# Shaping an antibody against an MqsA family antitoxin

One glutamate on a strand of the target meets four antibody side chains in the starting model, two of them arginines. The target is a bacterial MqsA family antitoxin from a type II toxin-antitoxin system, and the binder is an antibody Fv.

Target sequence: MKCVICKQGQTHSGMTSVILERGKTTVVIKDVPAEVCENCGEYYLSEEVTEKVQELAEQAVRHGVEIEVLRYAA

Starting design: VH: EVQLVQSGAEVKKPGASVKVSCKASGYFITLHLHHWVRQAPGQGLEWIGGILSRNGRTIYRRKFQGRVTMTADTSTSTVYMELSSLRSEDTAVYYCARFAGYYFDYWGQGTLVTVSS VL: DVQVTQSPSSLSASVGDRVTITCRSSQSLVDDDDKNLLSWYLHKPGKAPQLLIYEASNRASGVPDRFSGSGSGTDFTLTISSLQPEDFATYYCMQDYTIDTTFGQGTKVEIK

All structures, and the effect of every swap, are computed predictions rather than measurements. Numbering runs sequentially along each chain.

## Heavy-chain CDR3 and the target's N-terminus

The first variant combines heavy-chain His32Thr and Tyr102Met with light-chain Thr101Glu. The histidine grazes target Thr50 and Gln54, the tyrosine rests on target Met1, and the threonine has no lasting contact. The variant is predicted to bind worse. The methionine still meets Met1, and the contacts change too little to explain the loss.

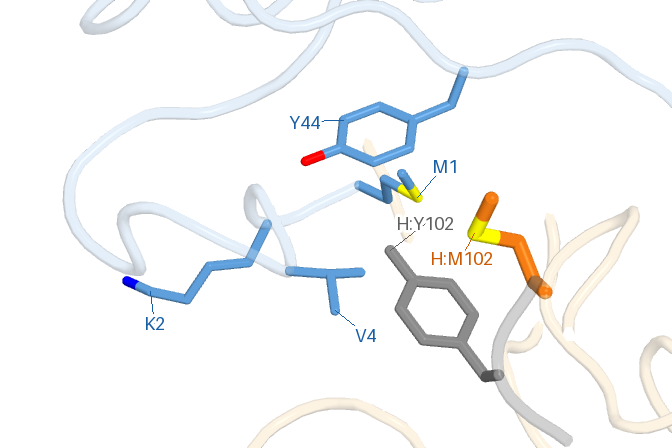
Heavy-chain Tyr102Met near target Met1 and Val4, with the old side chain gray, the new one orange and the target blue. Each close-up shows one of several predicted models, with close polar atoms joined by dashes; the text counts only contacts that most of the models share.

Again from the start, heavy-chain Tyr102Phe alters the ring on target Met1, while light-chain Asp100Glu changes a residue with no steady partner. The pair is predicted to stabilize the complex and is carried forward. The phenylalanine lies against target Lys2, Cys3, Val4 and Lys7, and the glutamate stays unengaged. Shedding the hydroxyl may let the ring settle there, though neither swap is tested alone.

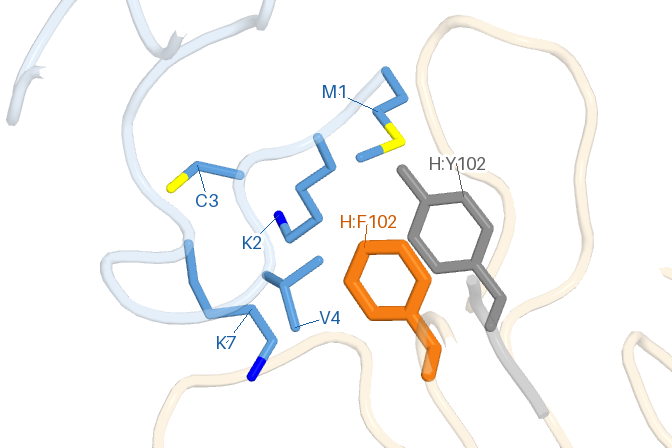
Heavy-chain Tyr102Phe with target Met1, Lys2, Cys3, Val4 and Lys7.

## Heavy-chain CDR1 between strand and helix

Next come heavy-chain Phe28Tyr, Ala100His and Gly101Leu. The phenylalanine spans a target strand (Leu20 to Arg22) and helix (Gln54, Ala57, Glu58), the alanine has no steady contact, and the glycine brushes target Val4. Predicted to bind better, this becomes the best design so far. The tyrosine adds a hydrogen bond to target Glu58, the histidine reaches target Glu47, and the leucine skims target Met1, Val4 and Tyr44. A hydroxyl suits a nearby carboxylate, but any of the three swaps could contribute.

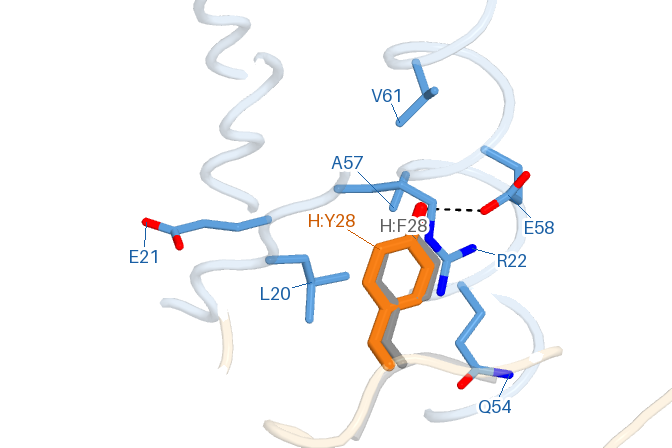
Heavy-chain Phe28Tyr with target Leu20, Arg22, Gln54 and Glu58.

Heavy-chain Leu31Phe and Asn55His replace a leucine lying against target Leu20, Val53 and Gln54 and an asparagine hydrogen-bonded to target Glu42. Together they are predicted to destabilize the complex greatly. The phenylalanine touches more of the target and the histidine keeps the hydrogen bond, but heavy-chain Arg57 loses its salt bridge to Glu42. The larger rings may crowd their neighbours.

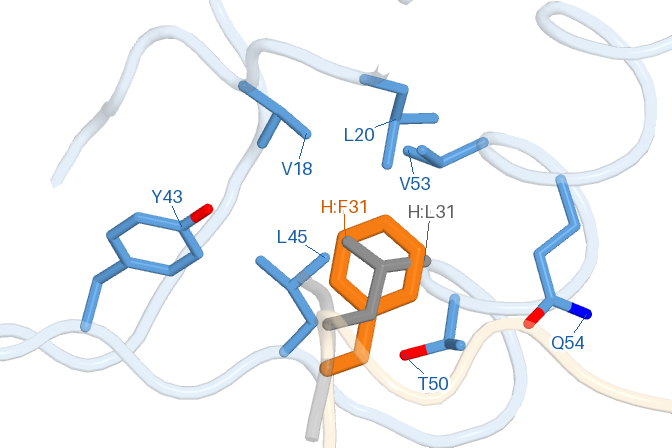
Heavy-chain Leu31Phe with target Val18, Leu20, Leu45 and Val53.

Another variant makes heavy-chain Tyr27Gln, Thr30Trp and Leu101Met. The tyrosine's backbone hydrogen-bonds to target Arg22, the threonine grazes target Ile19 and Leu20, and the leucine skims target Met1, Val4 and Tyr44. Predicted binding is far worse. The Arg22 bond disappears, and the tryptophan meets Leu20 while heavy-chain Tyr28 and Leu31 lose it, suggesting that the bulky ring displaces them.

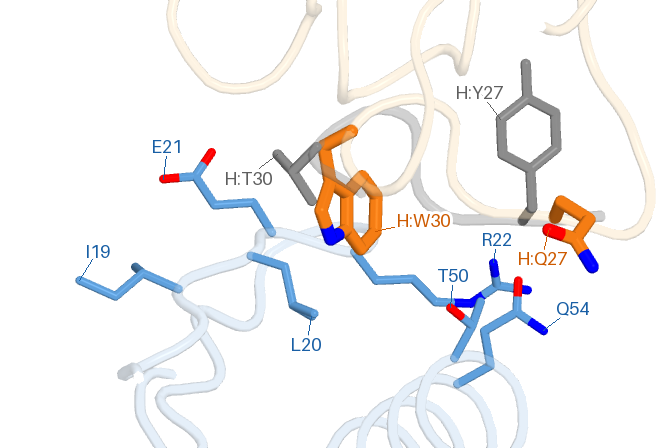
Heavy-chain Thr30Trp and Tyr27Gln with target Ile19, Leu20, Arg22 and Gln54.

## Around the target's Ile5 and Lys7

Light-chain Asp96Gly and Ile99Thr change two partners of target Lys7, the first salt-bridged to it and the second leaning on it. The result is predicted to bind worse. Threonine keeps its contact, but glycine offers the lysine no countercharge, which is the likelier cost.

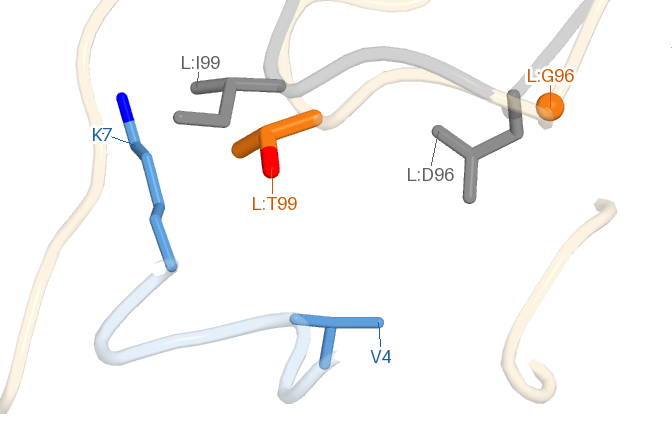
Light-chain Ile99Thr and Asp96Gly with target Val4 and Lys7, the old binder laid onto the new pose.

Heavy-chain Arg57Ala is paired with light-chain Asp31Tyr. The arginine lies along target Ile5 and Cys40 and pairs with target Glu42, while the aspartate just reaches target Met1 and Lys2. These swaps are predicted to destabilize the complex severely. No reliable bound arrangement emerges, so blaming the lost arginine is only an inference.

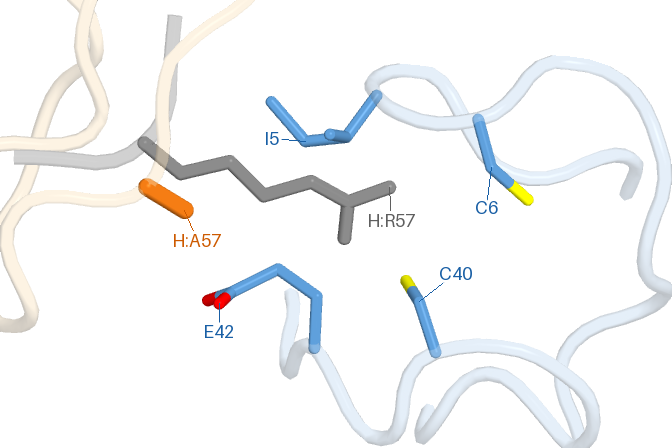
Heavy-chain Arg57Ala with target Ile5, Cys40 and Glu42.

## The strand edge and nearby nonpolar patches

Heavy-chain Thr30Ser, His32Ser and Leu101Gly each shrink a residue in glancing contact with the target: at Ile19 and Leu20, at Thr50, and at Met1, Val4 and Tyr44, respectively. Predicted binding is about the same, and the swaps are not kept. Heavy-chain Ser30 hydrogen-bonds to the Ile19 backbone, but lost contacts with target Val53 and Glu47 may offset that.

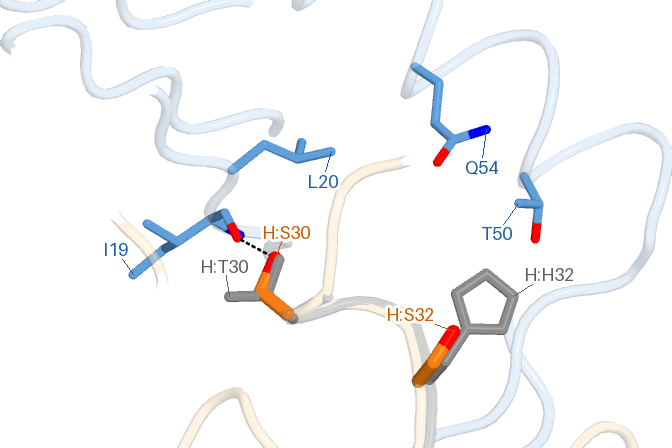
Heavy-chain Thr30Ser and His32Ser with target Ile19, Leu20 and Thr50.

A related variant makes only heavy-chain Thr30Ser and Leu101Gly, at the same glancing contacts. Again the predicted stability is essentially unchanged, and the best design so far stands. The bond to target Ile19 returns, as do heavy-chain framework bonds to target Glu21 and Gly23, so extra hydrogen bonds need not bring a net gain.

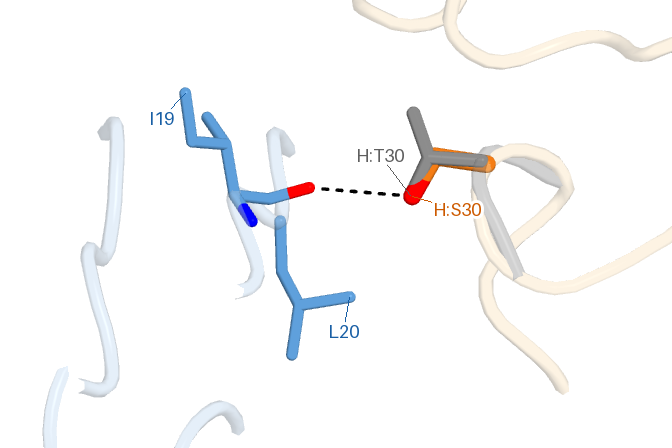
Heavy-chain Thr30Ser with target Ile19 and Leu20.

Heavy-chain Leu31Asp and Ile59Asn come with light-chain Tyr97Thr. The leucine sits against target Leu20, Val53 and Gln54, the isoleucine against target Ile5, and the tyrosine against target Lys2. This variant is predicted to bind much worse, and its placement is too uncertain to read contacts. Burying a charge against nonpolar side chains is one plausible cause.

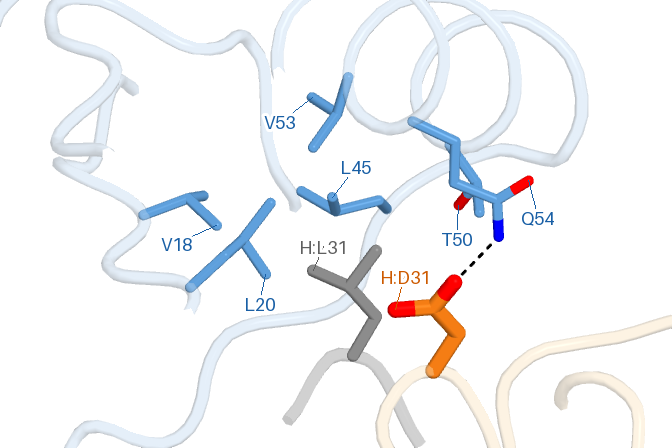
Heavy-chain Leu31Asp with target Leu20, Val53 and Gln54.

Heavy-chain Leu101Phe joins light-chain Asp32Asn and Asp33Leu. The leucine skims target Met1, Val4 and Tyr44, and the aspartates hydrogen-bond to target Gln10 and the Met1 backbone, respectively. A large destabilization is predicted, with no trustworthy bound structure. Either the loss of two acidic groups or the added ring could be responsible.

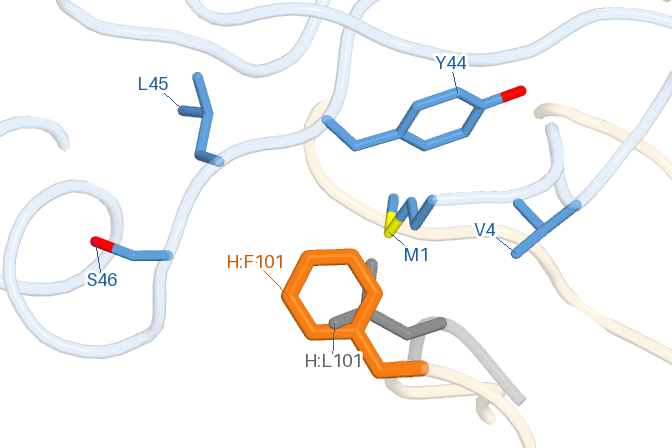
Heavy-chain Leu101Phe with target Met1, Val4 and Tyr44.

## The heavy-chain loops from target Glu42 to the helix

Heavy-chain Thr30Ser now appears with Asn55Ser and Phe99Glu on the same chain. The threonine grazes target Ile19 and Leu20, the asparagine bonds to target Glu42, and the phenylalanine rests on target Val4. The combination is predicted to stabilize the complex and becomes the best design so far. The Ile19 and framework bonds reappear, while the other two positions keep only faint contact. Those bonds brought no net gain earlier, so the contacts do not fully explain this one.

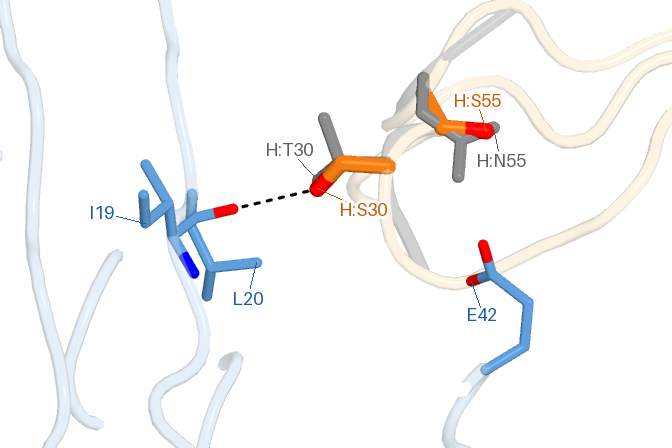
Heavy-chain Thr30Ser and Asn55Ser with target Ile19, Leu20 and Glu42.

Heavy-chain Ser55His and Arg57His are tried with light-chain Asp96Tyr. The serine brushes target Glu42, the arginine lies along target Ile5 and Cys40, and the aspartate pairs with target Lys7. Binding is predicted to be far worse, with no dependable model of the interface. Disturbing the arginine's contacts and the salt bridge at once may be too much.

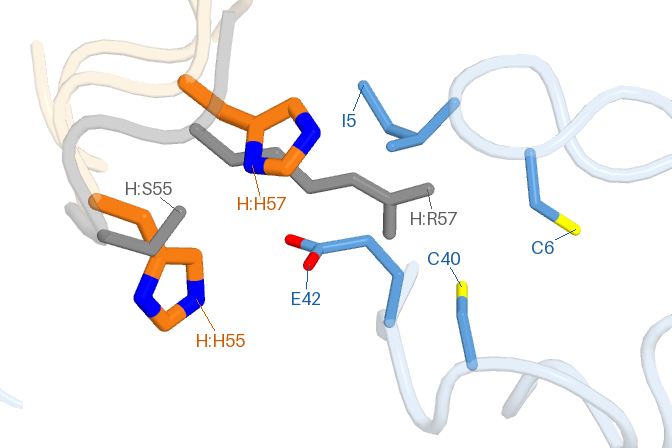
Heavy-chain Arg57His and Ser55His with target Ile5, Cys40 and Glu42.

Heavy-chain Tyr28Leu and Phe102Val replace two rings, one spanning the target's strand and helix, the other covering target Lys2 to Val4 and Lys7. They are predicted to destabilize the complex sharply. The leucine misses target Glu21, Ala57 and Glu58, and the valine only grazes Val4. Smaller side chains probably cannot cover these broad surfaces.

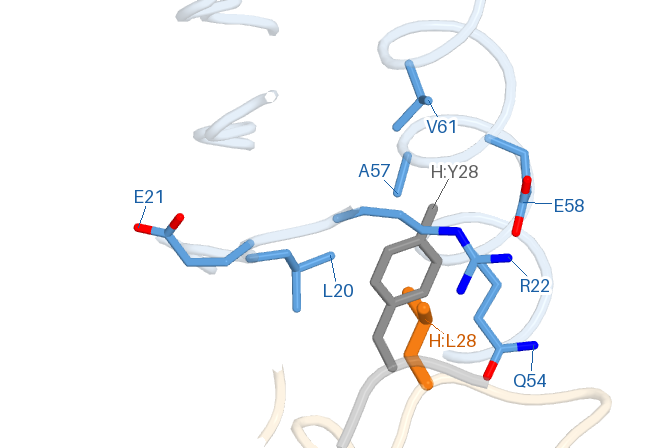
Heavy-chain Tyr28Leu with target Leu20, Arg22, Ala57 and Glu58.

## Where both chains meet the N-terminal segment

Heavy-chain Arg57Leu changes the residue along target Ile5 and Cys40, and light-chain Tyr97Val changes the ring against target Lys2. This pair is predicted to bind worse. The leucine scarcely reaches Ile5, and the valine keeps only a backbone bond to Lys2, so lost reach is a likely reason.

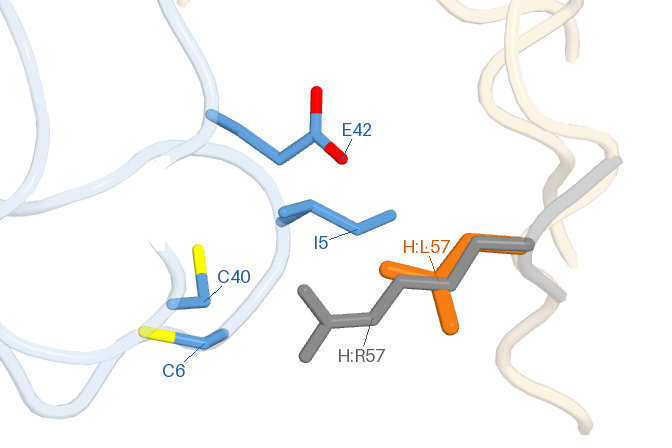
Heavy-chain Arg57Leu with target Ile5, Cys40 and Glu42.

Heavy-chain Leu101Lys accompanies light-chain Asp31Leu and Asp96Glu. The leucine now rests on target Met1 and Tyr44, the first aspartate grazes target Lys2, and the second pairs with target Lys7. The swaps are predicted to destabilize the complex. The salt bridge survives and the new lysine bonds to the backbone of target Leu45. However, light-chain Asp32 and Asp33 lose their hydrogen bonds to target Gln10 and Met1, which may outweigh the gain.

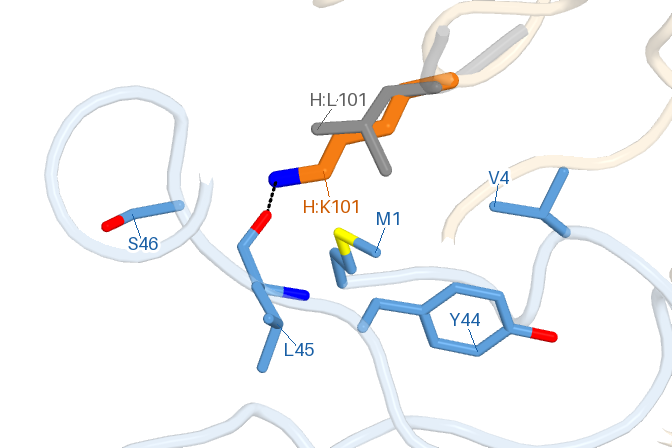
Heavy-chain Leu101Lys with target Met1, Tyr44 and Leu45.

## The whole interface

The best design overall carries heavy-chain Phe28Tyr, Thr30Ser, Asn55Ser, Phe99Glu, Ala100His, Gly101Leu and Tyr102Phe, plus light-chain Asp100Glu. It is predicted to bind far better than the start, through a confidently modelled interface.

Final design: VH: EVQLVQSGAEVKKPGASVKVSCKASGYYISLHLHHWVRQAPGQGLEWIGGILSRSGRTIYRRKFQGRVTMTADTSTSTVYMELSSLRSEDTAVYYCAREHLFYFDYWGQGTLVTVSS VL: DVQVTQSPSSLSASVGDRVTITCRSSQSLVDDDDKNLLSWYLHKPGKAPQLLIYEASNRASGVPDRFSGSGSGTDFTLTISSLQPEDFATYYCMQDYTIETTFGQGTKVEIK

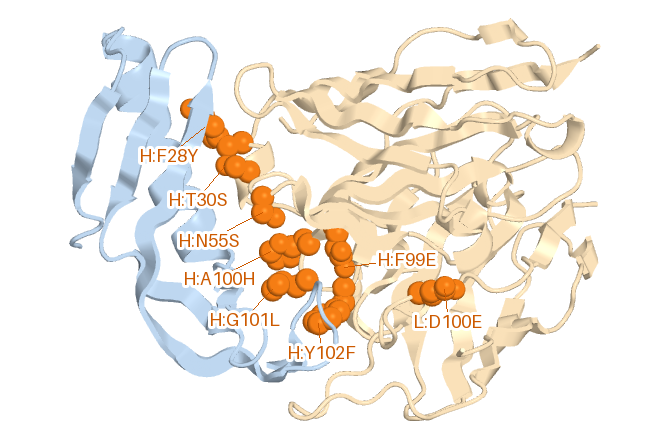
The final complex, with the target pale blue, the binder pale orange and the side chains that differ from the start as orange spheres.

The predictions favor two aromatic anchors on the heavy chain: Tyr28 across the target's strand and helix, with a hydrogen bond to target Glu58, and Phe102 on the N-terminal segment. They also favor a small polar residue at heavy-chain position 30, leucine at 31 beside target Leu20, and a long arginine at 57. Heavy-chain Arg54, never varied, supplies the salt bridge to target Glu42. On the light chain, the favored designs keep Asp96 for target Lys7, Tyr97 for target Lys2, and Asp32 and Asp33 for target Gln10 and Met1.

The predictions disfavor bulk at heavy-chain positions 30 and 31, negative charge at 31, histidine at 55, shorter side chains at 57, and nonaromatic anchors. Because every variant combines swaps, each of these preferences remains an inference.